A nanobody against acyl-ACP thioesterase

A strand isoleucine stands out at this site on acyl-ACP thioesterase, with three side chains of the starting nanobody gathered around it. Beside it lies a helix that runs from charged residues to hydrophobic ones. Every structure and binding effect here is computed, not measured.

Target sequence: MPKRDEGALAQRATYKAFHMVSTRWADNDQYGHINNAKFYEFVDSAVNAHLLIANALTESIGLVVDSGCRYTSSLKFPDVIEVGIKVDAIGTSSVTYGFAVFKRSVDVPAAIGHFVHVYVDAETRRPKPLPARLRSVVENLRAG

Starting nanobody: EVQLVESGGGLVQAGGSLRLSCVASGIILDGRFTAWYRQPPGNERDWVATILFNLTNYADSVKGRFTVSRDNAKNTLYLQMNSLEPEDTATYYCWDKRTLIWGQGTLVTVSS

Structure prediction before any mutation:
């Protein structure tokens, strides 16, 4: 996880968009808590939902090539999760997203991290330059 | 072993309808980013429709005529195709983003 001002990263105001993700009973491990690997799934889903709503995934699809996450509290079914997202960097074919995972109505995040997506052709899996619509949408998520 | 198996393709007259099915095994489709693609004869594979949770999106060429849906109890993805045109002739594939797995495809032929 890159070193940044972590106090700011814990604040909801740092993030440019929020998406709710419902947990499922099957997301709990045998101890009644959501497995840490599921946090990446929630964040990937939130990013993809944002882009799908914005009609930005018609020509390419984002594959995760790097990620990092710090967990500060546990979550469990049936928690309702809010995923805050922002964009930290935009490359030719890649986007670095910053995220925080919040339990609804709780201002302290359960997880903070980042994802790097490389945008590819779904059939060939080869990277391609960000289509104009996708670039526009991710530019609107840039953190200030 | 993860598998996606399409069915429901066939020959249909222009203006007709078909419903394609994609039965998944080895994964649970609920909550997954999944999609339909099609490959017209002699052409590249083109995106048709996507579903994630309750969100759907469609290629312009099929919007208003095709509907993607999911039945979680049957672990099955559907593509309802109405008002079919000869240019809809293609092999139709379902796809799961997380595993990157394609189905084997089902051929749809639309005659004029």
């Amino acid at each position: 996880m890159p070193k940044r001002d972590e106090g700011a990263l814990a604040q909801r105001a740092t993030y440019k968009a929020f998406h709710m993700v419902s947990t499922r009973w099957a997301d709990n491990d045998q101890y009644g808590h959501i497995n840490n690997a599921k946090f990446y799934e929630f964040v990937d889903s939130a990013v993809n939902a944002h882009l799908l709503i914005a009609n930005a995934l018609t020509e390419s699809i984002g594959l995760v090539v790097d990620s990092g996450c710090r967990y500060t509290s546990s979550l469990k079914f049936p928690d309702v999760i809010e995923v805050g997202i922002k964009v930290d960097a935009i490359g030719t074919s890649s986007v670095t997203y910053g995220f925080a995972v919040f339990k609804r109505s709780v201002d302290v995040p359960a997880a903070i991290g980042h994802f790097v997506h490389v945008y590819v052709d779904a059939e060939t899996r080869r990277p391609k330059p960000l289509p104009a619509r996708l670039r526009s949408v991710v530019e609107n998520l840039r953190a200030g | 072993e993860v598998q996606l198996v399409e069915s429901g393709g066939g020959l249909v007259q222009a203006g007709g309808s078909l419903r394609l099915s994609c039965v998944a095994s080895g994964i649970i489709l609920d909550g997954r980013f999944t999609a339909w693609y099609r490959q017209p004869p002699g052409n590249e594979r083109d995106w048709v429709a996507t579903i994630l949770f309750n969100l759907t999106n469609y290629a312009d060429s099929v919007k208003g005529r095709f509907t993607v849906s999911r039945d979680n109890a049957k672990n099955t993805l559907y593509l309802q195709m109405n008002s079919l045109e000869p240019e809809d002739t293609a092999t139709y594939y379902c796809w799961d983003k997380r595993t990157l797995i394609w189905g084997q495809g089902t051929l749809v032929t639309v005659s004029s």

Numbering is sequential along each chain, with no antibody scheme. Every change is to the binder, and each candidate is built on and compared with the incumbent, the best design so far.

Note that tryptophan 95 to isoleucine, in CDR3, is expected to weaken the complex greatly. The indole rests against target Ile61, that central isoleucine, and Ala122, and without it no reliable binding mode emerges. Hydrophobicity alone seems insufficient here.

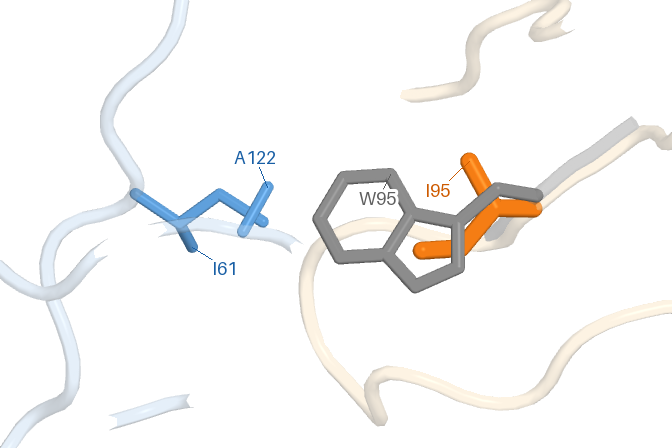
Tryptophan 95 to isoleucine near Ile61 and Ala122, with the old side chain gray, the new one orange and target residues blue. Only one of the repeated predictions is pictured each time, with dashes for its possible hydrogen bonds; the description keeps to bonds found in a majority of the models.

For the candidate with aspartate 30 to glycine and asparagine 57 to histidine, predicted binding is far worse. In CDR1, Asp30 makes a backbone hydrogen bond with target Arg24. In CDR2, Asn57 hydrogen-bonds to target Asn55 and the backbone of target Leu52. Glycine could loosen the loop and histidine could misalign those bonds, but the variant's placement is too uncertain to tell.

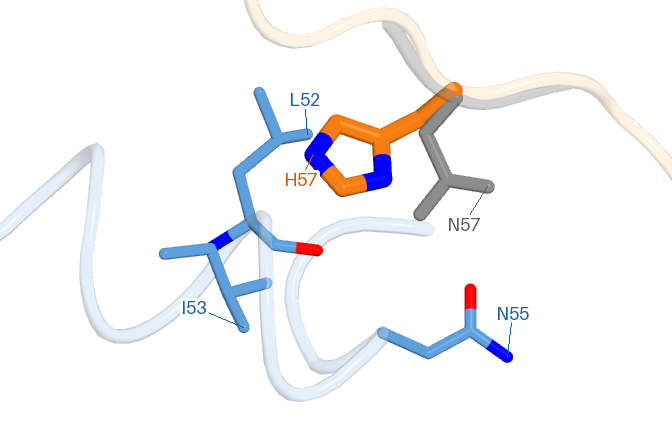
Asparagine 57 to histidine, overlaid on the earlier pose, near target Leu52, Ile53 and Asn55.

Under phenylalanine 33 to isoleucine, the modelled interface becomes much weaker. This CDR1 ring spans target Asn48, Leu57 and Ile61. A smaller, branched side chain probably cannot cover all three, and no settled pose results.

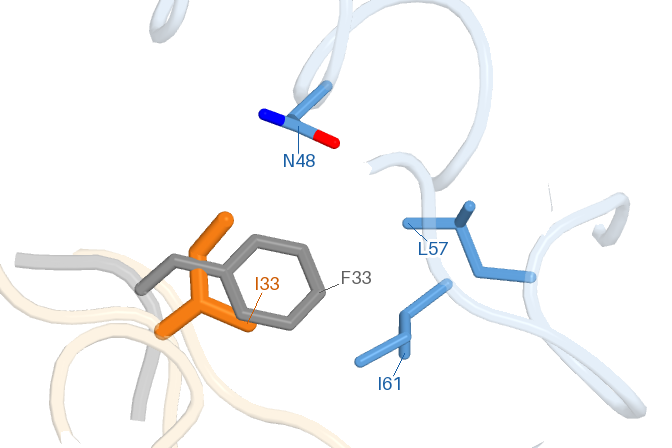
Phenylalanine 33 to isoleucine near target Asn48, Leu57 and Ile61.

Leucine 100 to glutamine, in CDR3, is expected to weaken the complex severely. The leucine lies against target Leu63 and Arg125, and its backbone hydrogen-bonds to the arginine. The variant has no dependable pose, perhaps because a polar amide suits that greasy contact poorly.

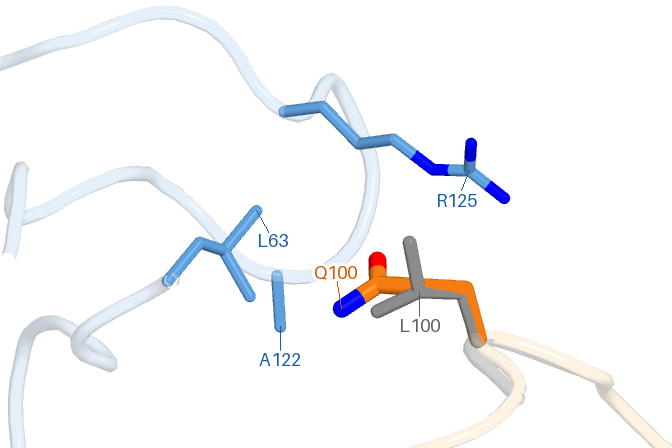
Leucine 100 to glutamine, overlaid on the earlier pose, near target Leu63, Ala122 and Arg125.

With threonine 56 to leucine and asparagine 57 to threonine, the interface is predicted to bind far worse, and its geometry is unresolved. Binder Thr56 has no lasting target contact, so suspicion falls on position 57, where threonine may be too short for the asparagine's hydrogen bonds. Neither change is tested alone.

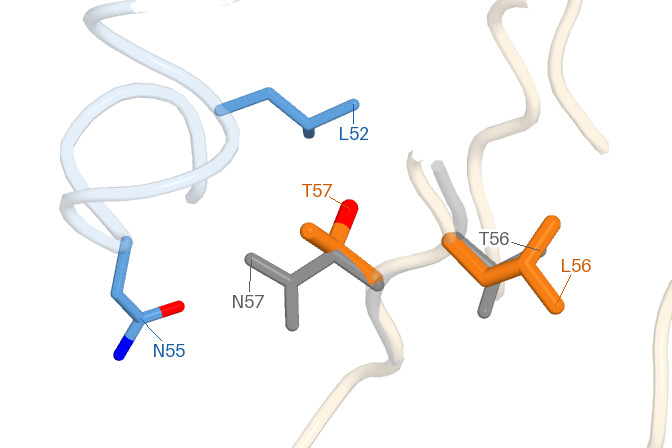
Threonine 56 to leucine and asparagine 57 to threonine, overlaid on the earlier pose, near target Leu52 and Asn55.

Under phenylalanine 33 to threonine, the computed interface becomes much weaker. Threonine offers even less nonpolar surface than isoleucine to target Leu57 and Ile61, and again no clear arrangement emerges.

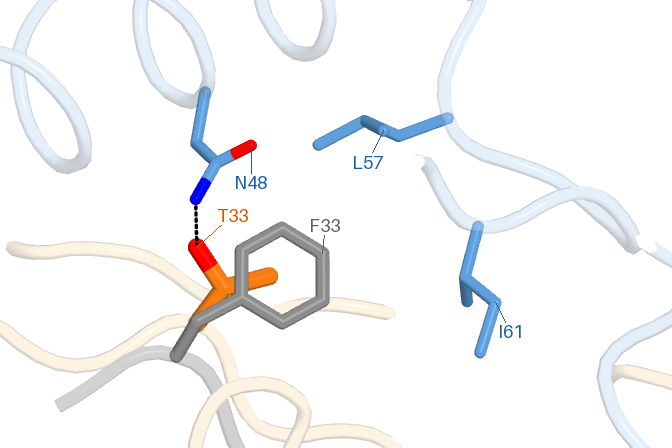
Phenylalanine 33 to threonine near target Asn48, Leu57 and Ile61.

Leucine 100 to tryptophan is expected to strengthen the complex. The indole retains contact with target Leu63 and Arg125 and extends to Ile61, Val120 and Ala122. The backbone hydrogen bond to Arg125 gives way to a bond with the backbone of Ala122. A broad ring with an NH donor plausibly fills this patch better, and the candidate becomes the incumbent.

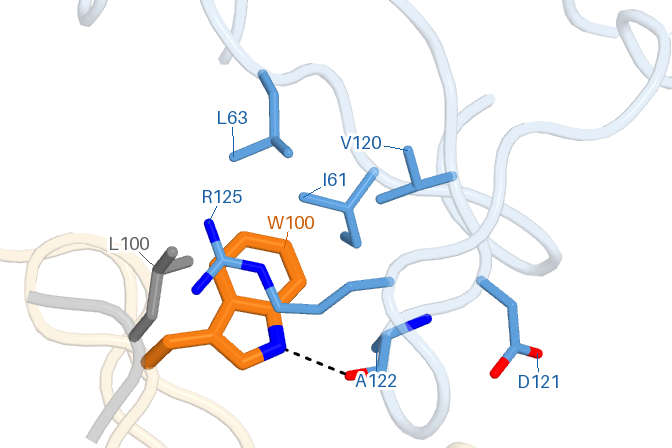
Leucine 100 to tryptophan near target Ile61, Leu63, Val120, Ala122 and Arg125.

For phenylalanine 53 to arginine with lysine 97 to threonine, predicted binding is far worse, with no trustworthy pose. In CDR2, Phe53 touches target Ser45. In CDR3, Lys97 forms a salt bridge with target Asp44, lies along Ile61 and hydrogen-bonds to the backbone of Gly62. Threonine lacks that charge and reach, though the new arginine may also contribute.

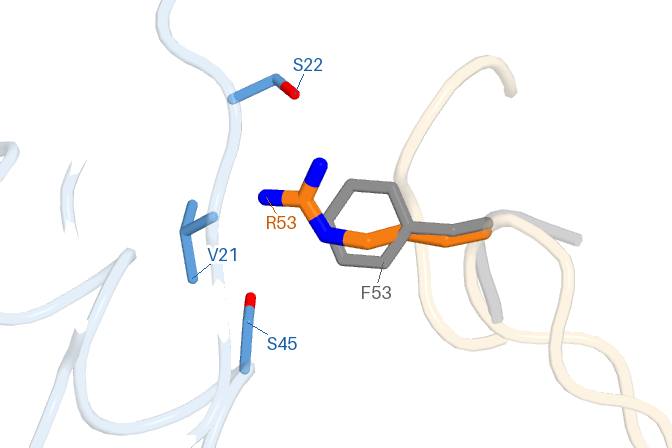
Phenylalanine 53 to arginine, overlaid on the earlier pose, near target Val21, Ser22 and Ser45.

Under tryptophan 100 to isoleucine, the modelled interface becomes much weaker and its placement uncertain. Isoleucine has neither the indole's breadth nor a side-chain donor for target Ala122. Since leucine supports a pose here, branching next to the backbone may be a further handicap.

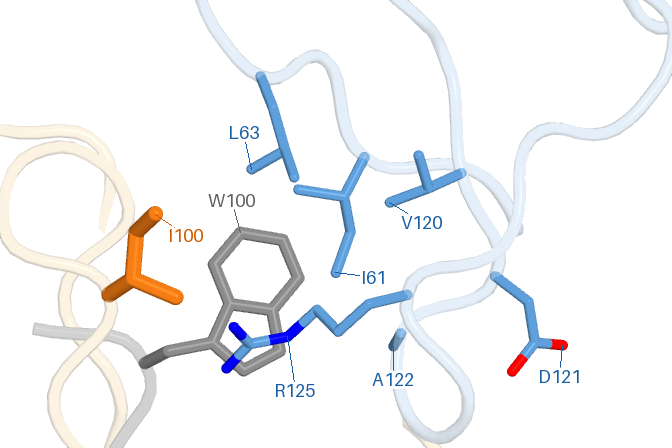
Tryptophan 100 to isoleucine near target Ile61, Leu63, Val120, Ala122 and Arg125.

Phenylalanine 33 to asparagine with asparagine 57 to aspartate is expected to weaken the complex greatly. The first removes the ring from target Leu57 and Ile61, and the second removes a donor suited to the backbone carbonyl of target Leu52. Either could account for the lack of a stable pose.

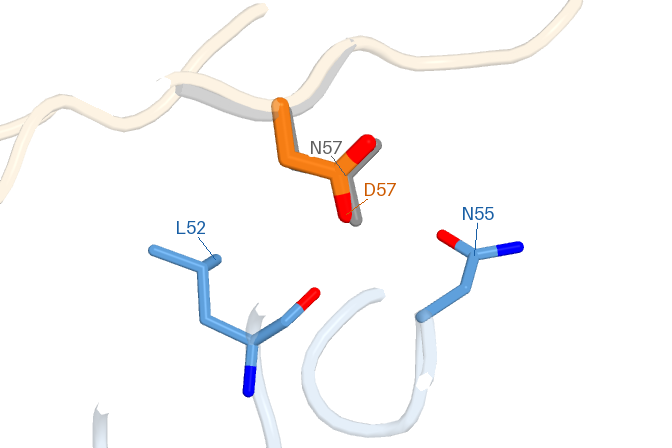
Asparagine 57 to aspartate, overlaid on the earlier pose, near target Leu52 and Asn55.

For leucine 52 to phenylalanine with arginine 98 to glycine, the interface is predicted to bind far worse. CDR2 position 52 keeps target Asn48 but trades Ala49 for Ser45 and Leu52, while the CDR3 glycine gives up a salt bridge with target Glu41. The binder shifts, and its Phe53 leaves target Ser45. Crowding, the lost charge or both may be responsible.

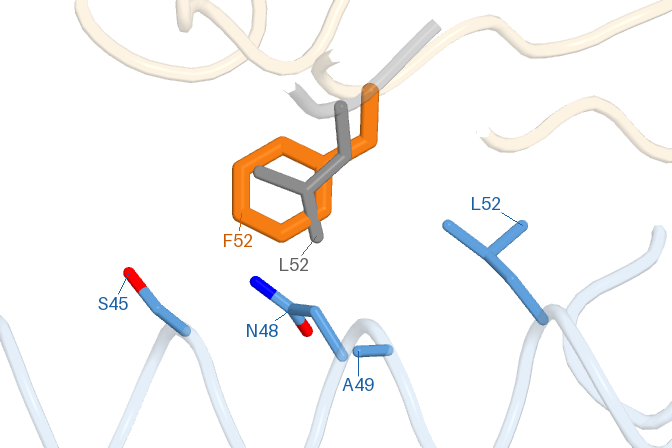
Leucine 52 to phenylalanine near target Ser45, Asn48, Ala49 and Leu52.

Under glycine 31 to asparagine and lysine 97 to arginine, the computed interface becomes stronger. In CDR1, the glycine only grazes target Arg24, and the asparagine also brushes Ser22 and Ser45. Arg97 keeps the lysine's links to target Asp44, Ile61 and Gly62. Its guanidinium may hold them more firmly, but such similar contacts leave the gain unexplained. Both changes enter the incumbent.

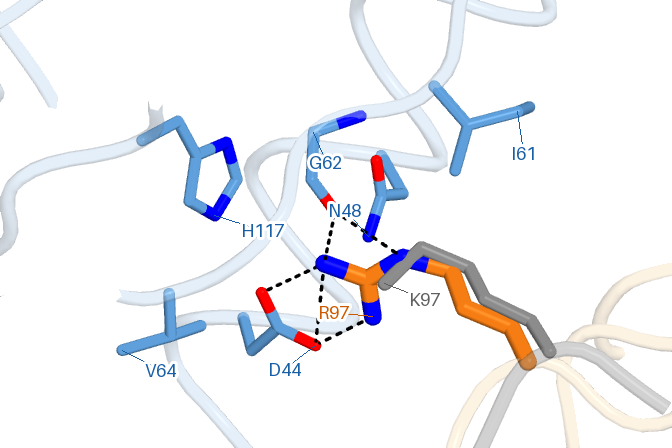
Lysine 97 to arginine near target Asp44, Ile61 and Gly62.

Phenylalanine 33 to aspartate with arginine 97 to lysine is expected to weaken the complex sharply, leaving no convincing pose. Lysine has already paired with target Asp44 in earlier designs, so the likelier cause is a carboxylate replacing the ring beside target Leu57 and Ile61.

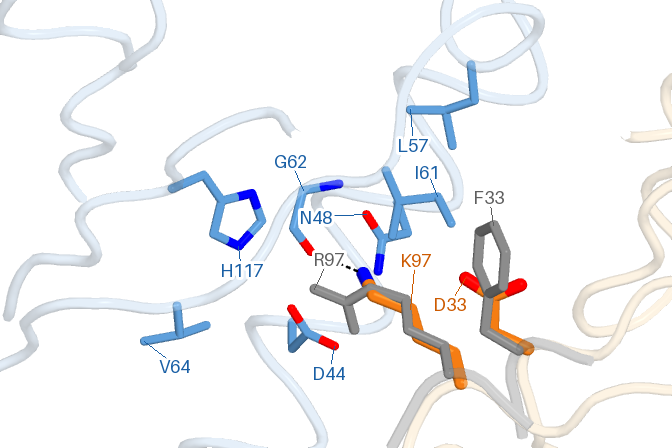
Phenylalanine 33 to aspartate and arginine 97 to lysine near target Asp44, Asn48, Leu57 and Ile61.

With arginine 97 to alanine and tryptophan 100 to leucine, predicted binding is far worse and the binder's position is undetermined. Alanine cannot bridge to target Asp44, and leucine undoes the wider coverage around target Leu63 and Val120. The losses probably compound.

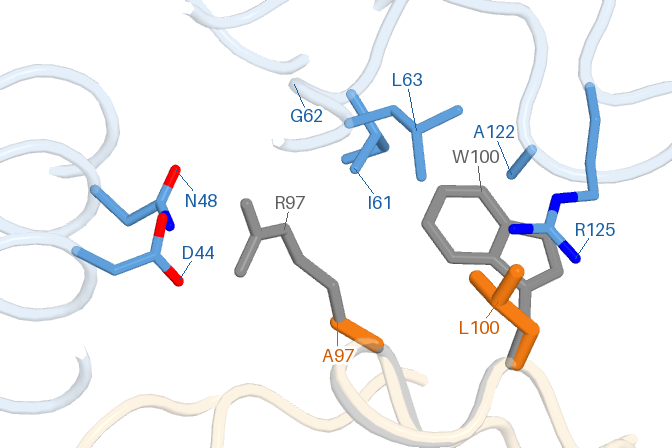
Arginine 97 to alanine and tryptophan 100 to leucine, overlaid on the earlier pose, near target Asp44, Ile61, Leu63 and Ala122.

Under threonine 50 to glutamate and leucine 52 to phenylalanine, the modelled interface becomes much weaker, without a credible pose. Binder Thr50 sits against target Leu52, an awkward neighbor for a charge, and a ring at position 52 may crowd target Asn48 and Ala49. The two effects cannot be separated.

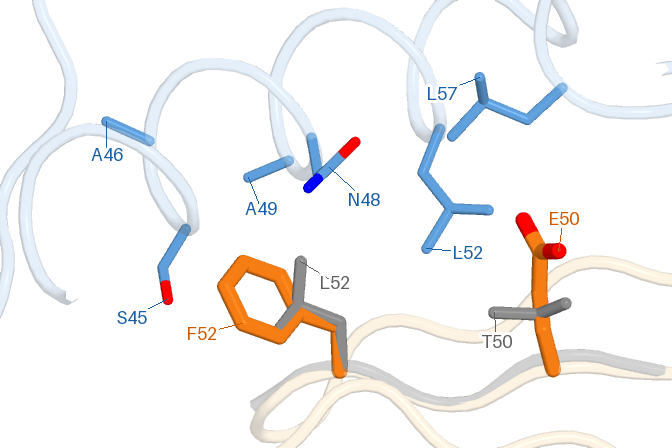
Threonine 50 to glutamate and leucine 52 to phenylalanine, overlaid on the earlier pose, near target Asn48, Ala49 and Leu52.

Phenylalanine 53 to tryptophan with tryptophan 95 to phenylalanine is expected to strengthen the complex. Position 53 expands from target Ser45 to Val21, Ala46 and Ala49, and binder Leu52 now reaches Ser45 too. Phe95 leaves target Ala122 and only skims Ile61, while binder Trp100 loses its close packing with Ala122. The added CDR2 coverage may outweigh these losses, though neither change is isolated. Both are kept.

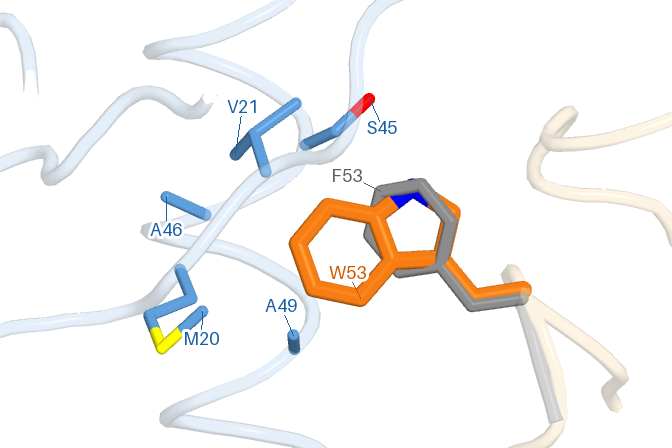
Phenylalanine 53 to tryptophan near target Val21, Ser45, Ala46 and Ala49.

This last incumbent is the best design, with a confidently modelled interface and predicted binding far better than the start. It carries Asn31, Trp53, Phe95, Arg97 and Trp100.

Final nanobody: EVQLVESGGGLVQAGGSLRLSCVASGIILDNRFTAWYRQPPGNERDWVATILWNLTNYADSVKGRFTVSRDNAKNTLYLQMNSLEPEDTATYYCFDRRTWIWGQGTLVTVSS

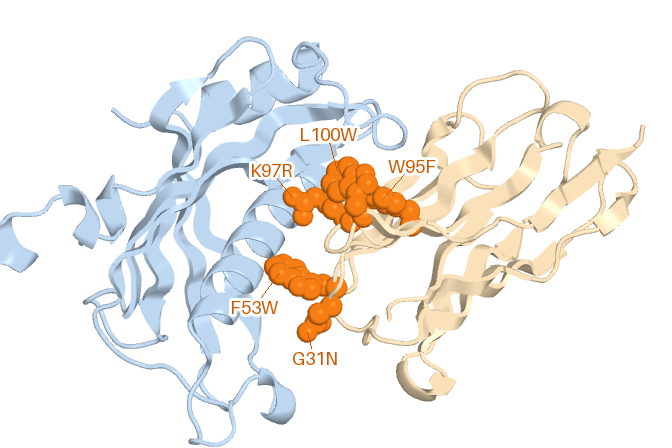
The final complex, with the target pale blue, the binder pale orange and side chains that differ from the start as orange spheres.

The predictions favor broad aromatic side chains on this target's nonpolar patches: binder Phe33 over target Leu57 and Ile61, Trp100 across Ile61, Leu63 and Val120, and, on paired evidence only, Trp53 over Val21, Ala46 and Ala49. Position 95 appears to prefer a ring, although its slight final contact does not show why.

Around that core, they favor long positive side chains at binder 97 and 98 for target Asp44 and Glu41, and an amide at 57 for target Asn55 and the Leu52 backbone. Binder Asp30 and framework Arg45 also end up in salt bridges, with target Arg24 and Glu123 respectively.

The clearest things to avoid are smaller or polar residues at binder 33, isoleucine at 95 or 100, and glutamine at 100. Shortening 97 or 98, replacing Asn57, adding a charge at 50 and enlarging 52 are also disfavored, though each appears only alongside another change.